Improving a minibinder against a DUF3310 domain-containing protein

The starting design is a 68-residue minibinder that lays two helices against its target, a DUF3310 domain-containing protein from Fromanvirus. Nothing here is measured in a lab: every structure and every effect is a computer prediction.

Target sequence: MTDIINEPDHYKAGGLEAIDVLEAFFPDDPLGWQVGKYILRYKKKNGLEDLQKAEVYLKRLIAKLTPEPPVETPREPRVWDSLLYVPFTVRVVDEDRDIWSYRQPEGWGYARRQGNWMRARYDLTNYCGPFTEMLDG

Starting binder: RDFDFANYEGMTAEDLPYLEEQMERLLEEAPSLPPEERAEHRERIRRTARNIKRLRRHLEEREREARR

Modelled complex:
């Protein structure tokens, strides 16, 4: 169990609590959150093992930010139930034909193809699926 | 009372706070539900989330058109 709340001494330094820092910097970024968690705690808990865990999540985050290469052969669009698992460089469409895209620093938002993009409020990113990959941008 | 947005054309910005309050209640209730109620409750959450999304998009479109 790697619950930041259940192991508080590993996550405090100088009057700061790790959960507050992670929430401030990574509010919509679970991969960044995990990288930060393991970096903040490795000296106080699992040392090299925590750094290796941080490396796994960092590689995943880098992959999400890396543009995908052009498709050399046609492939099937990917489908997700939640935007949590969608790479930030990918656009997806839901069943209402709203197009979802990620914008720094606002996060995920949606629009019709010729409409104004609106940042998603509440936890809509978890409930407006399924989300189908747009392969041709 | 659950909203069903098959007929959202008559809705206005005044309706949005009620949907948002409903969403907040649904999310707050979810952790305490018995297992047999969870699937229906999740569908209510999904329906409410879609309706909030649709109404916000509809209102934005009307504001854009009104500026012309």
């Amino acid at each position: 169990m790697t619950d930041i709340i259940n192991e508080p001494d590993h996550y405090k330094a100088g009057g700061l609590e790790a959960i507050d820092v992670l929430e401030a910097f990574f509010p919509d970024d679970p991969l960044g959150w995990q990288v930060g968690k393991y970096i903040l705690r490795y000296k106080k808990k699992n040392g090299l093992e925590d750094l290796q865990k941080a490396e796994v999540y960092l590689k995943r985050l880098i992959a999400k930010l890396t543009p995908e290469p052009p498709v050399e052969t046609p492939r099937e669009p990917r489908v997700w139930d939640s935007l949590l698992y969608v790479p930030f460089t990918v656009r997806v469409v839901d069943e209402d034909r709203d197009i979802w895209s990620y914008r720094q620093p606002e996060g995920w938002g949606y629009a019709r193809r010729q409409g104004n993009w609106m940042r998603a409020r509440y936890d809509l990113t978890n409930y407006c699926g399924p989300f189908t990959e747009m392969l041709d941008g | 009372r659950d909203f069903d947005f098959a007929n959202y054309e008559g809705m206005t910005a005044e309706d949005l706070p009620y949907l948002e309050e409903q969403m907040e209640r649904l999310l707050e209730e979810a952790p305490s539900l018995p297992p047999e109620e969870r699937a229906e409750h999740r569908e209510r959450i999904r329906r409410t989330a879609r309706n909030i999304k649709r109404l916000r998009r509809h209102l934005e479109e009307r504001e854009r058109e009104a500026r012309r």

The binder's Met23 and Leu27 on helix 1, with Ile45 and Arg46 on helix 2, gather around target Tyr127. Further along helix 2, Lys53, Arg54 and Arg57 form salt bridges with an acidic patch made of target Asp94, Asp96 and Asp98, while Glu60 hydrogen-bonds to target Asn116. Throughout, residues numbered 94 or higher are the target's, and the rest are the binder's. Each mutant is built on and compared with the reference, the best design so far.

1. After Ile45 to Trp and Ile52 to Thr, both on helix 2, the binder is predicted to hold the target far more loosely than the reference does. Ile45 originally rests on target Tyr127, and Ile52 only grazes Tyr110. The mutant has no reliable pose, so crowding by the large tryptophan is only a guess. Neither swap is kept.

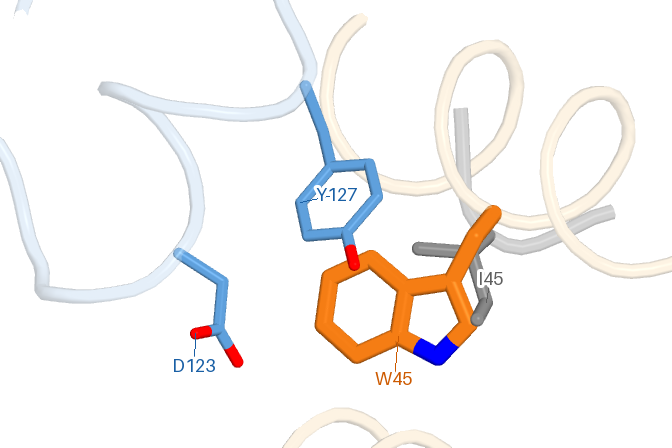
Ile45 to Trp beside target Asp123 and Tyr127, with the old side chain gray, the new one orange and target residues blue. Here and below, any dashes link polar atoms that lie close in one sampled model; the description keeps to bonds found in a majority of the models.

2. The Glu20 to Tyr and Arg56 to Ala swaps are neutral for predicted binding. On helix 1, position 20 trades a hydrogen bond to target Tyr122 for packing against Arg121. On helix 2, alanine removes a positive charge near that arginine but offers little contact. Gains and losses may cancel, and the reference stands.

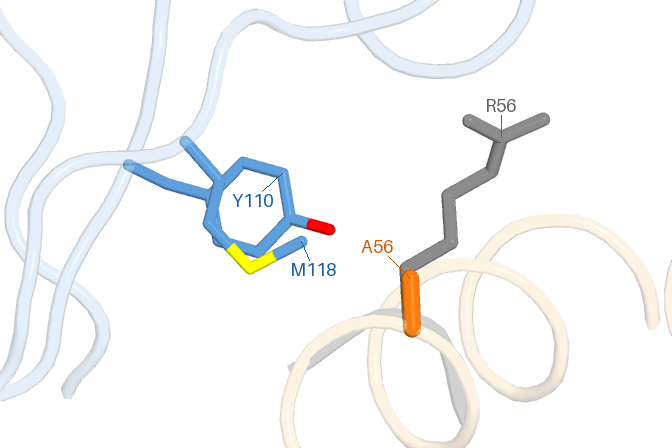
Arg56 to Ala near target Tyr110 and Met118, with the old binder laid onto the new pose.

3. Relative to the reference, Glu24 to Val and Arg54 to Lys make the modelled interaction neither stronger nor weaker. Valine loses helix 1's contact from position 24 to target Tyr122. Lysine preserves the salt bridge to Asp96, which binder Arg50 now also engages, suggesting that either positive side chain serves at 54. Both swaps are dropped.

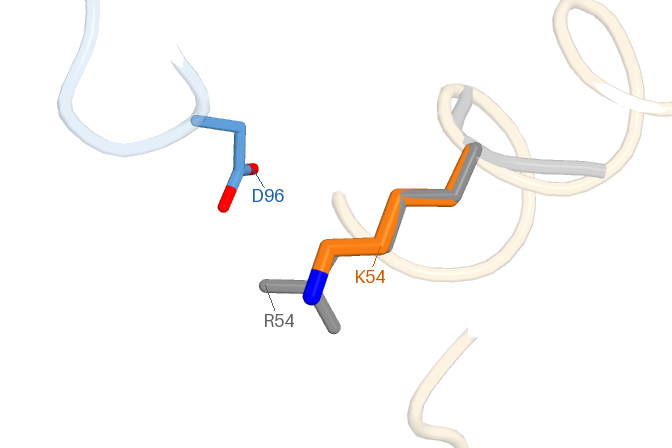
Arg54 to Lys beside target Asp96.

4. With Arg46 to Leu and Arg64 to Tyr, the binder's computed hold is far looser. Leucine cannot reproduce Arg46's hydrogen bond to the backbone of target Gly129, while Arg64, late in helix 2, starts with only glancing contact at Gly115 and Asn116. No dependable pose emerges to show which swap matters, and neither is retained.

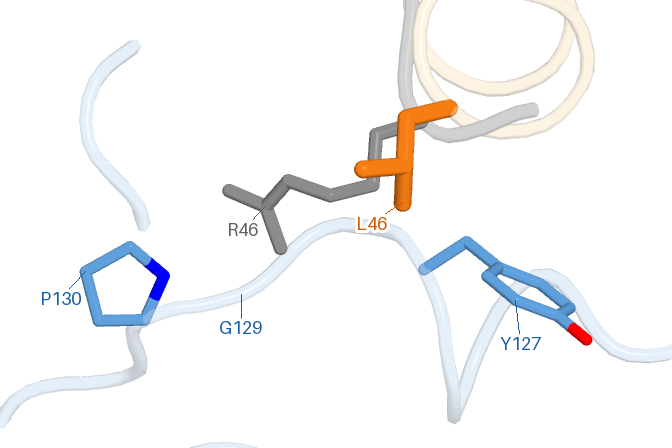
Arg46 to Leu near target Tyr127, Gly129 and Pro130.

5. Swapping Ala49 to Phe and Lys53 to Trp hurts predicted binding. Phe49 reaches from helix 2 to target Trp100, Tyr110, Leu124 and Cys128, but Trp53 gives up the salt bridges to the acidic patch. The pose shifts, and binder Arg57 loses Asp98 too. Added packing apparently cannot replace those charge pairs, so the reference stays.

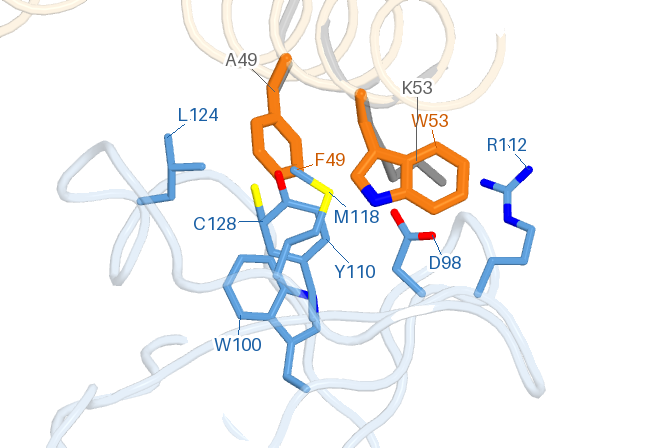
Lys53 to Trp and Ala49 to Phe near target Trp100, Tyr110 and Leu124, with the old binder laid onto the new pose.

6. Against the reference, Arg56 to Thr and Arg57 to Glu make the predicted interaction weaker. Thr56 touches target Met118, and Glu57 pairs with Arg112. However, Glu57 also puts a negative charge beside Asp98, formerly a salt-bridge partner, and binder Lys53 loses its backbone hydrogen bond to Tyr110. These costs may outweigh the gains, and the mutant is discarded.

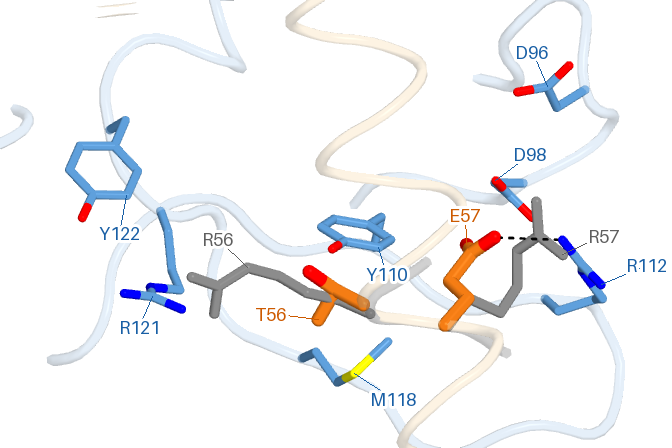
Arg57 to Glu and Arg56 to Thr near target Asp98, Arg112 and Met118.

7. After Arg56 to Trp, Glu60 to Gln and Arg64 to Asn, the binder is expected to hold on more loosely. Trp56 lies against target Arg121, removing a like-charge pairing, but Gln60 loses the hydrogen bond to Asn116, which Asn64 hardly reaches. The binder also shifts, taking its Arg46 off target Tyr127. No single swap can be blamed, and none is kept.

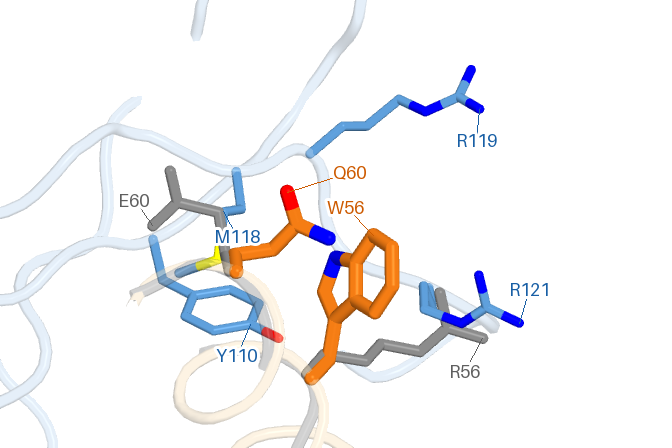
Arg56 to Trp and Glu60 to Gln near target Met118 and Arg121, with the old binder laid onto the new pose.

8. The Arg56 to Gln and Arg64 to Tyr swaps hurt predicted binding badly, leaving no trustworthy pose. The old contacts do not explain this, since Arg56 faces a like charge and Arg64 is peripheral. Tyr64 also appears in mutant 4, which makes it a suspect without isolating it. The reference is unchanged.

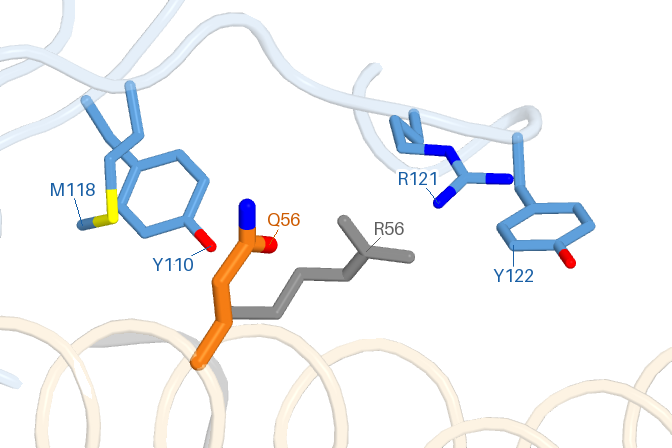
Arg56 to Gln near target Met118 and Arg121, with the mutant laid onto the earlier design's pose.

9. Relative to the reference, Met23 to Phe and Glu24 to Asp make the modelled interaction stronger. Where methionine meets only target Tyr127, the phenyl ring also covers Arg121, Asp123 and Leu124. Asp24 forms a salt bridge with Arg121, although it sits near the negative Asp123. Broader packing and the new charge pair may both contribute. This mutant becomes the reference.

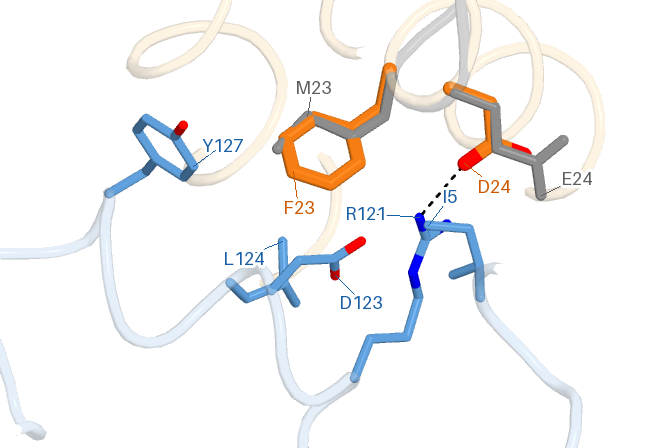
Met23 to Phe and Glu24 to Asp near target Arg121, Asp123, Leu124 and Tyr127, with the old binder laid onto the new pose.

10. After Glu20 to Leu and Phe23 to Glu, the predicted hold is looser. Leu20 gains packing against target Arg121, but Glu23 retains only Leu124 of the ring's partners. A flexible, charged side chain probably covers this surface less well than an aromatic one. Neither swap carries forward.

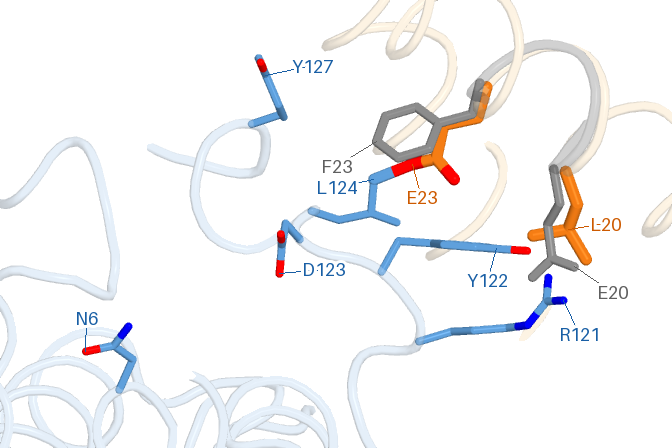
Phe23 to Glu and Glu20 to Leu near target Arg121, Leu124 and Tyr127.

11. Swapping Ile45 to Leu and Lys53 to Arg is neutral for computed binding. Leu45 still rests on target Tyr127. Arg53 keeps the bridges to Asp94 and Asp96, loses Asp98 and adds packing against Leu124. Both swaps conserve side-chain character, which may explain the even result. The reference stays.

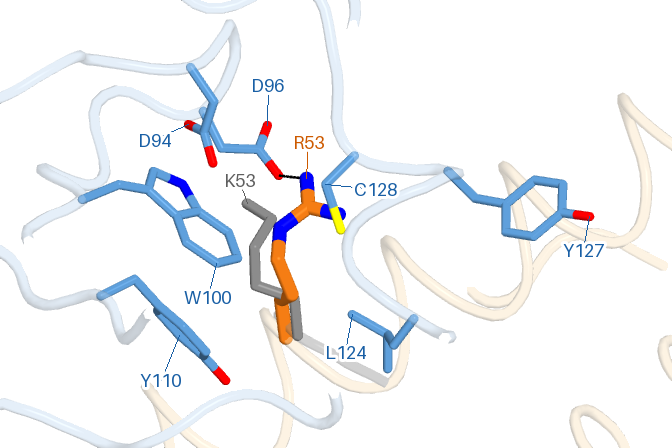
Lys53 to Arg near target Asp94, Asp96, Trp100 and Tyr110.

12. Compared with the reference, Glu20 to Asp, Phe23 to Leu and Arg54 to Pro make the predicted interaction far weaker, with no credible pose. Proline removes a salt bridge to target Asp96 and tends to disrupt helices, so it is a plausible cause, though the ring at 23 disappears too. All are rejected.

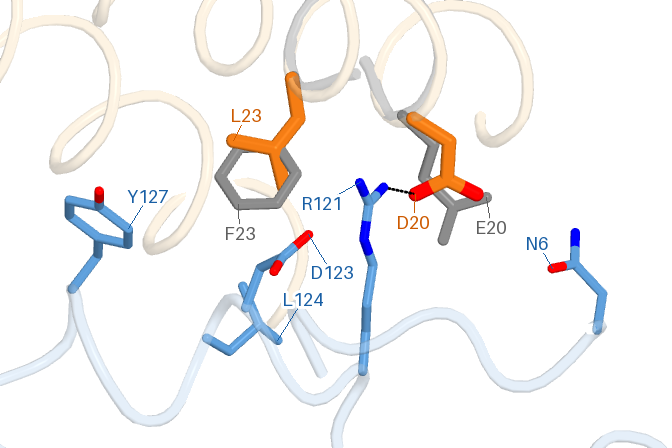
Phe23 to Leu and Glu20 to Asp near target Arg121, Leu124 and Tyr127.

13. After Lys53 to Arg, Arg56 to Glu and Arg57 to His, the binder is predicted to hold on more tightly. Arg53 bridges target Asp94 and Asp98, while Glu56 hydrogen-bonds to Tyr110 and pairs with Arg121. His57 hydrogen-bonds to Asp98 and fits against Ala111, Arg112 and Met118. A mostly neutral ring may suit a spot between opposite charges, but the credit belongs to the set. Although binder Phe23 loses some packing, this becomes the reference.

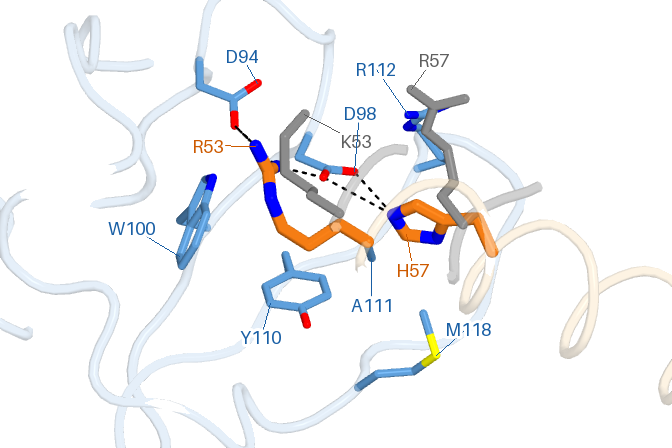
Lys53 to Arg and Arg57 to His near target Asp94, Asp98, Tyr110 and Arg112.

14. The Leu16 to Arg and Glu60 to Asp swaps help predicted binding. Arg16, on helix 1, makes no lasting target contact. The shorter Asp60 keeps a hydrogen bond to target Asn116 and adds one to its backbone. Elsewhere, binder Phe23 regains its packing as Glu20 leaves target Arg121 and Tyr122. The contacts point toward Asp60, though an indirect effect of Arg16 is possible. Both enter the reference.

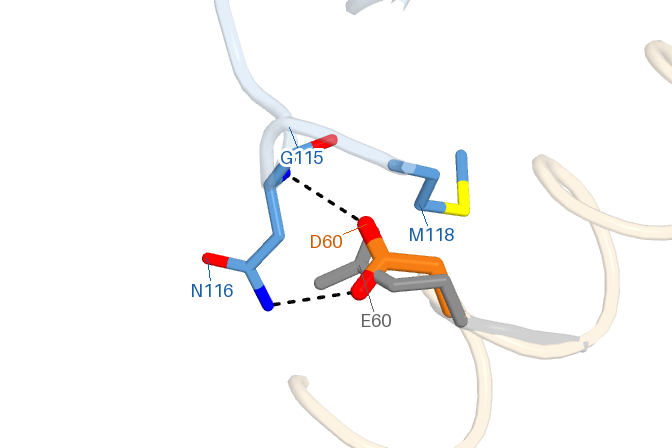
Glu60 to Asp near target Gly115, Asn116 and Met118.

15. Relative to the reference, Ile45 to Phe and Asp60 to Thr make the computed interaction far weaker, and the binder cannot be placed reliably. Threonine removes the carboxylate that engages target Asn116, and phenylalanine may crowd Tyr127, as suspected for tryptophan in mutant 1. Neither is kept.

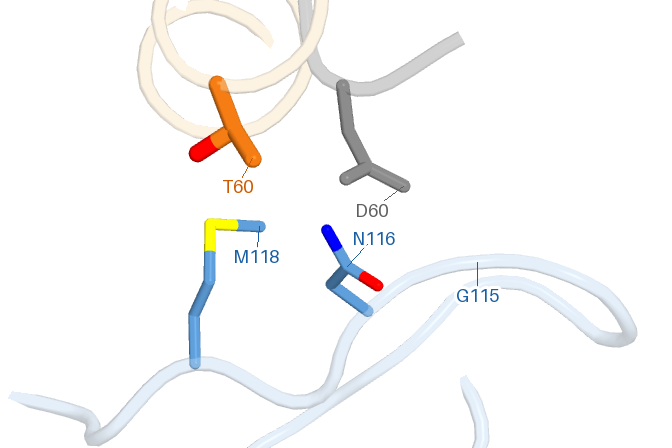
Asp60 to Thr near target Gly115, Asn116 and Met118.

16. With Asp24 to Tyr and Arg46 to Lys, the modelled hold is far looser. Tyr24 exchanges the salt bridge to target Arg121 for contact with Tyr122. Lys46 still bonds to the backbone of Gly129 but no longer to that of Tyr127, and packing around Leu124 thins. These losses may add up, and the reference stands.

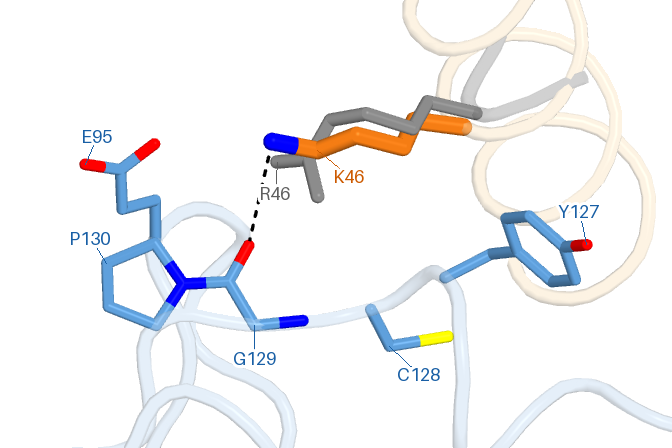
Arg46 to Lys near target Tyr127, Cys128 and Gly129.

17. Swapping Arg53 to Lys and His57 to Arg hurts predicted binding greatly, although both restore starting residues. Lys53 gains target Asp96 but loses Leu124. Arg57 bridges Asp98, yet brings positive charge beside Arg112 and gives up much of histidine's packing. Binder Asp24 also loses its bridge to Arg121. Fit seems to matter here as well as charge pairing. Both swaps are dropped.

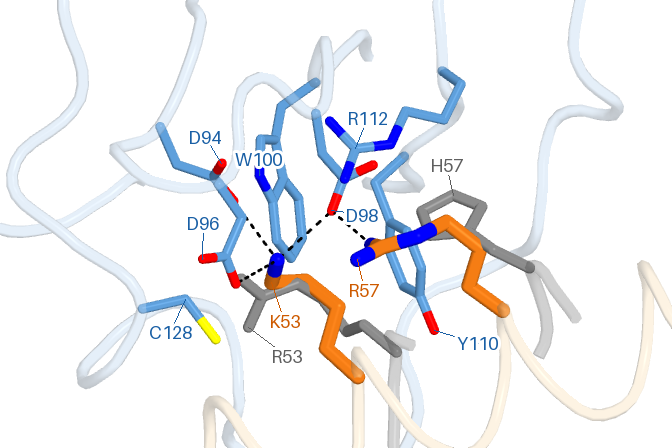
Arg53 to Lys and His57 to Arg near target Asp94, Asp96, Asp98 and Arg112.

18. Against the reference, Phe23 to Glu and Arg42 to Tyr make the expected interaction weaker. Glu23 pairs with target Arg121 but abandons Asp123, Leu124 and Tyr127. On helix 2, Tyr42 still touches Tyr127 but lacks arginine's hydrogen bond to the Asn126 backbone. As in mutant 10, losing the ring at 23 probably contributes. The reference remains.

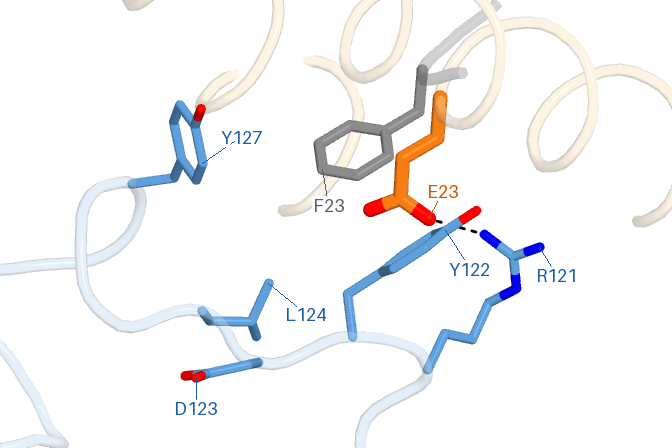
Phe23 to Glu near target Arg121, Tyr122, Leu124 and Tyr127.

19. After Arg46 to Phe and Ile52 to Tyr, the binder is predicted to hold on far more loosely. Phe46 lies along target Tyr127, Cys128 and Gly129 but cannot hydrogen-bond to their backbone. Tyr52 keeps contact with Leu124, while binder Phe23, Ala49 and Arg53 each lose some packing. Missing hydrogen bonds, added bulk or both may be responsible. Neither swap is kept.

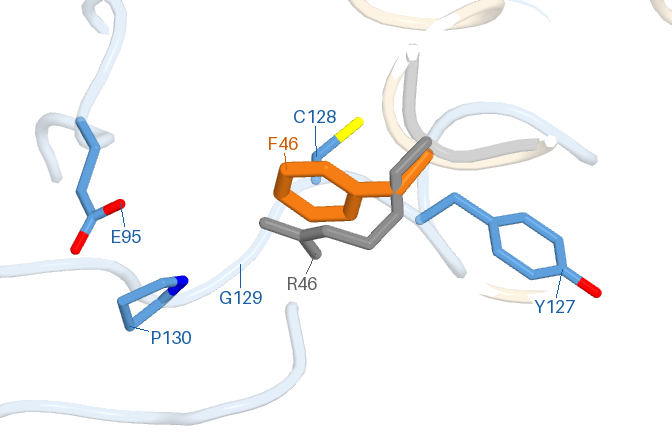
Arg46 to Phe near target Tyr127, Cys128 and Gly129.

The best design is mutant 14, which has a confidently modelled interface and is predicted to bind far better than the start. It carries Leu16 to Arg, Met23 to Phe, Glu24 to Asp, Lys53 to Arg, Arg56 to Glu, Arg57 to His and Glu60 to Asp.

Final binder: RDFDFANYEGMTAEDRPYLEEQFDRLLEEAPSLPPEERAEHRERIRRTARNIRRLEHHLDEREREARR

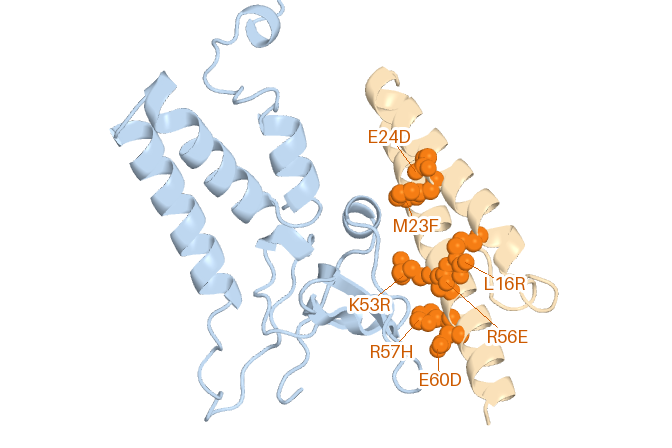
The final complex, with the target pale blue, the binder pale orange and side chains that differ from the start as orange spheres.

Around target Leu124 and Tyr127, the predictions favor an aromatic ring at binder position 23, supported by aliphatic side chains at 27, 45, 49 and 52. Polar contacts border this cluster: Asp24 pairs with target Arg121, and arginines at 42 and 46 hydrogen-bond to the target backbone.

At the acidic patch, they favor positive charge at 53 and 54, with Arg53 doing best alongside Glu56 and His57. Histidine appears to suit the space between target Asp98 and Arg112, where either full charge meets a like one. At 60, they favor a short acid that engages target Asn116.

Because the swaps come in groups, the warnings are inferences. The predictions argue against aromatic bulk at 45, tyrosine at 64, glutamate at 23, proline within helix 2, replacing Arg46, and trading the charge at 53 for hydrophobic packing.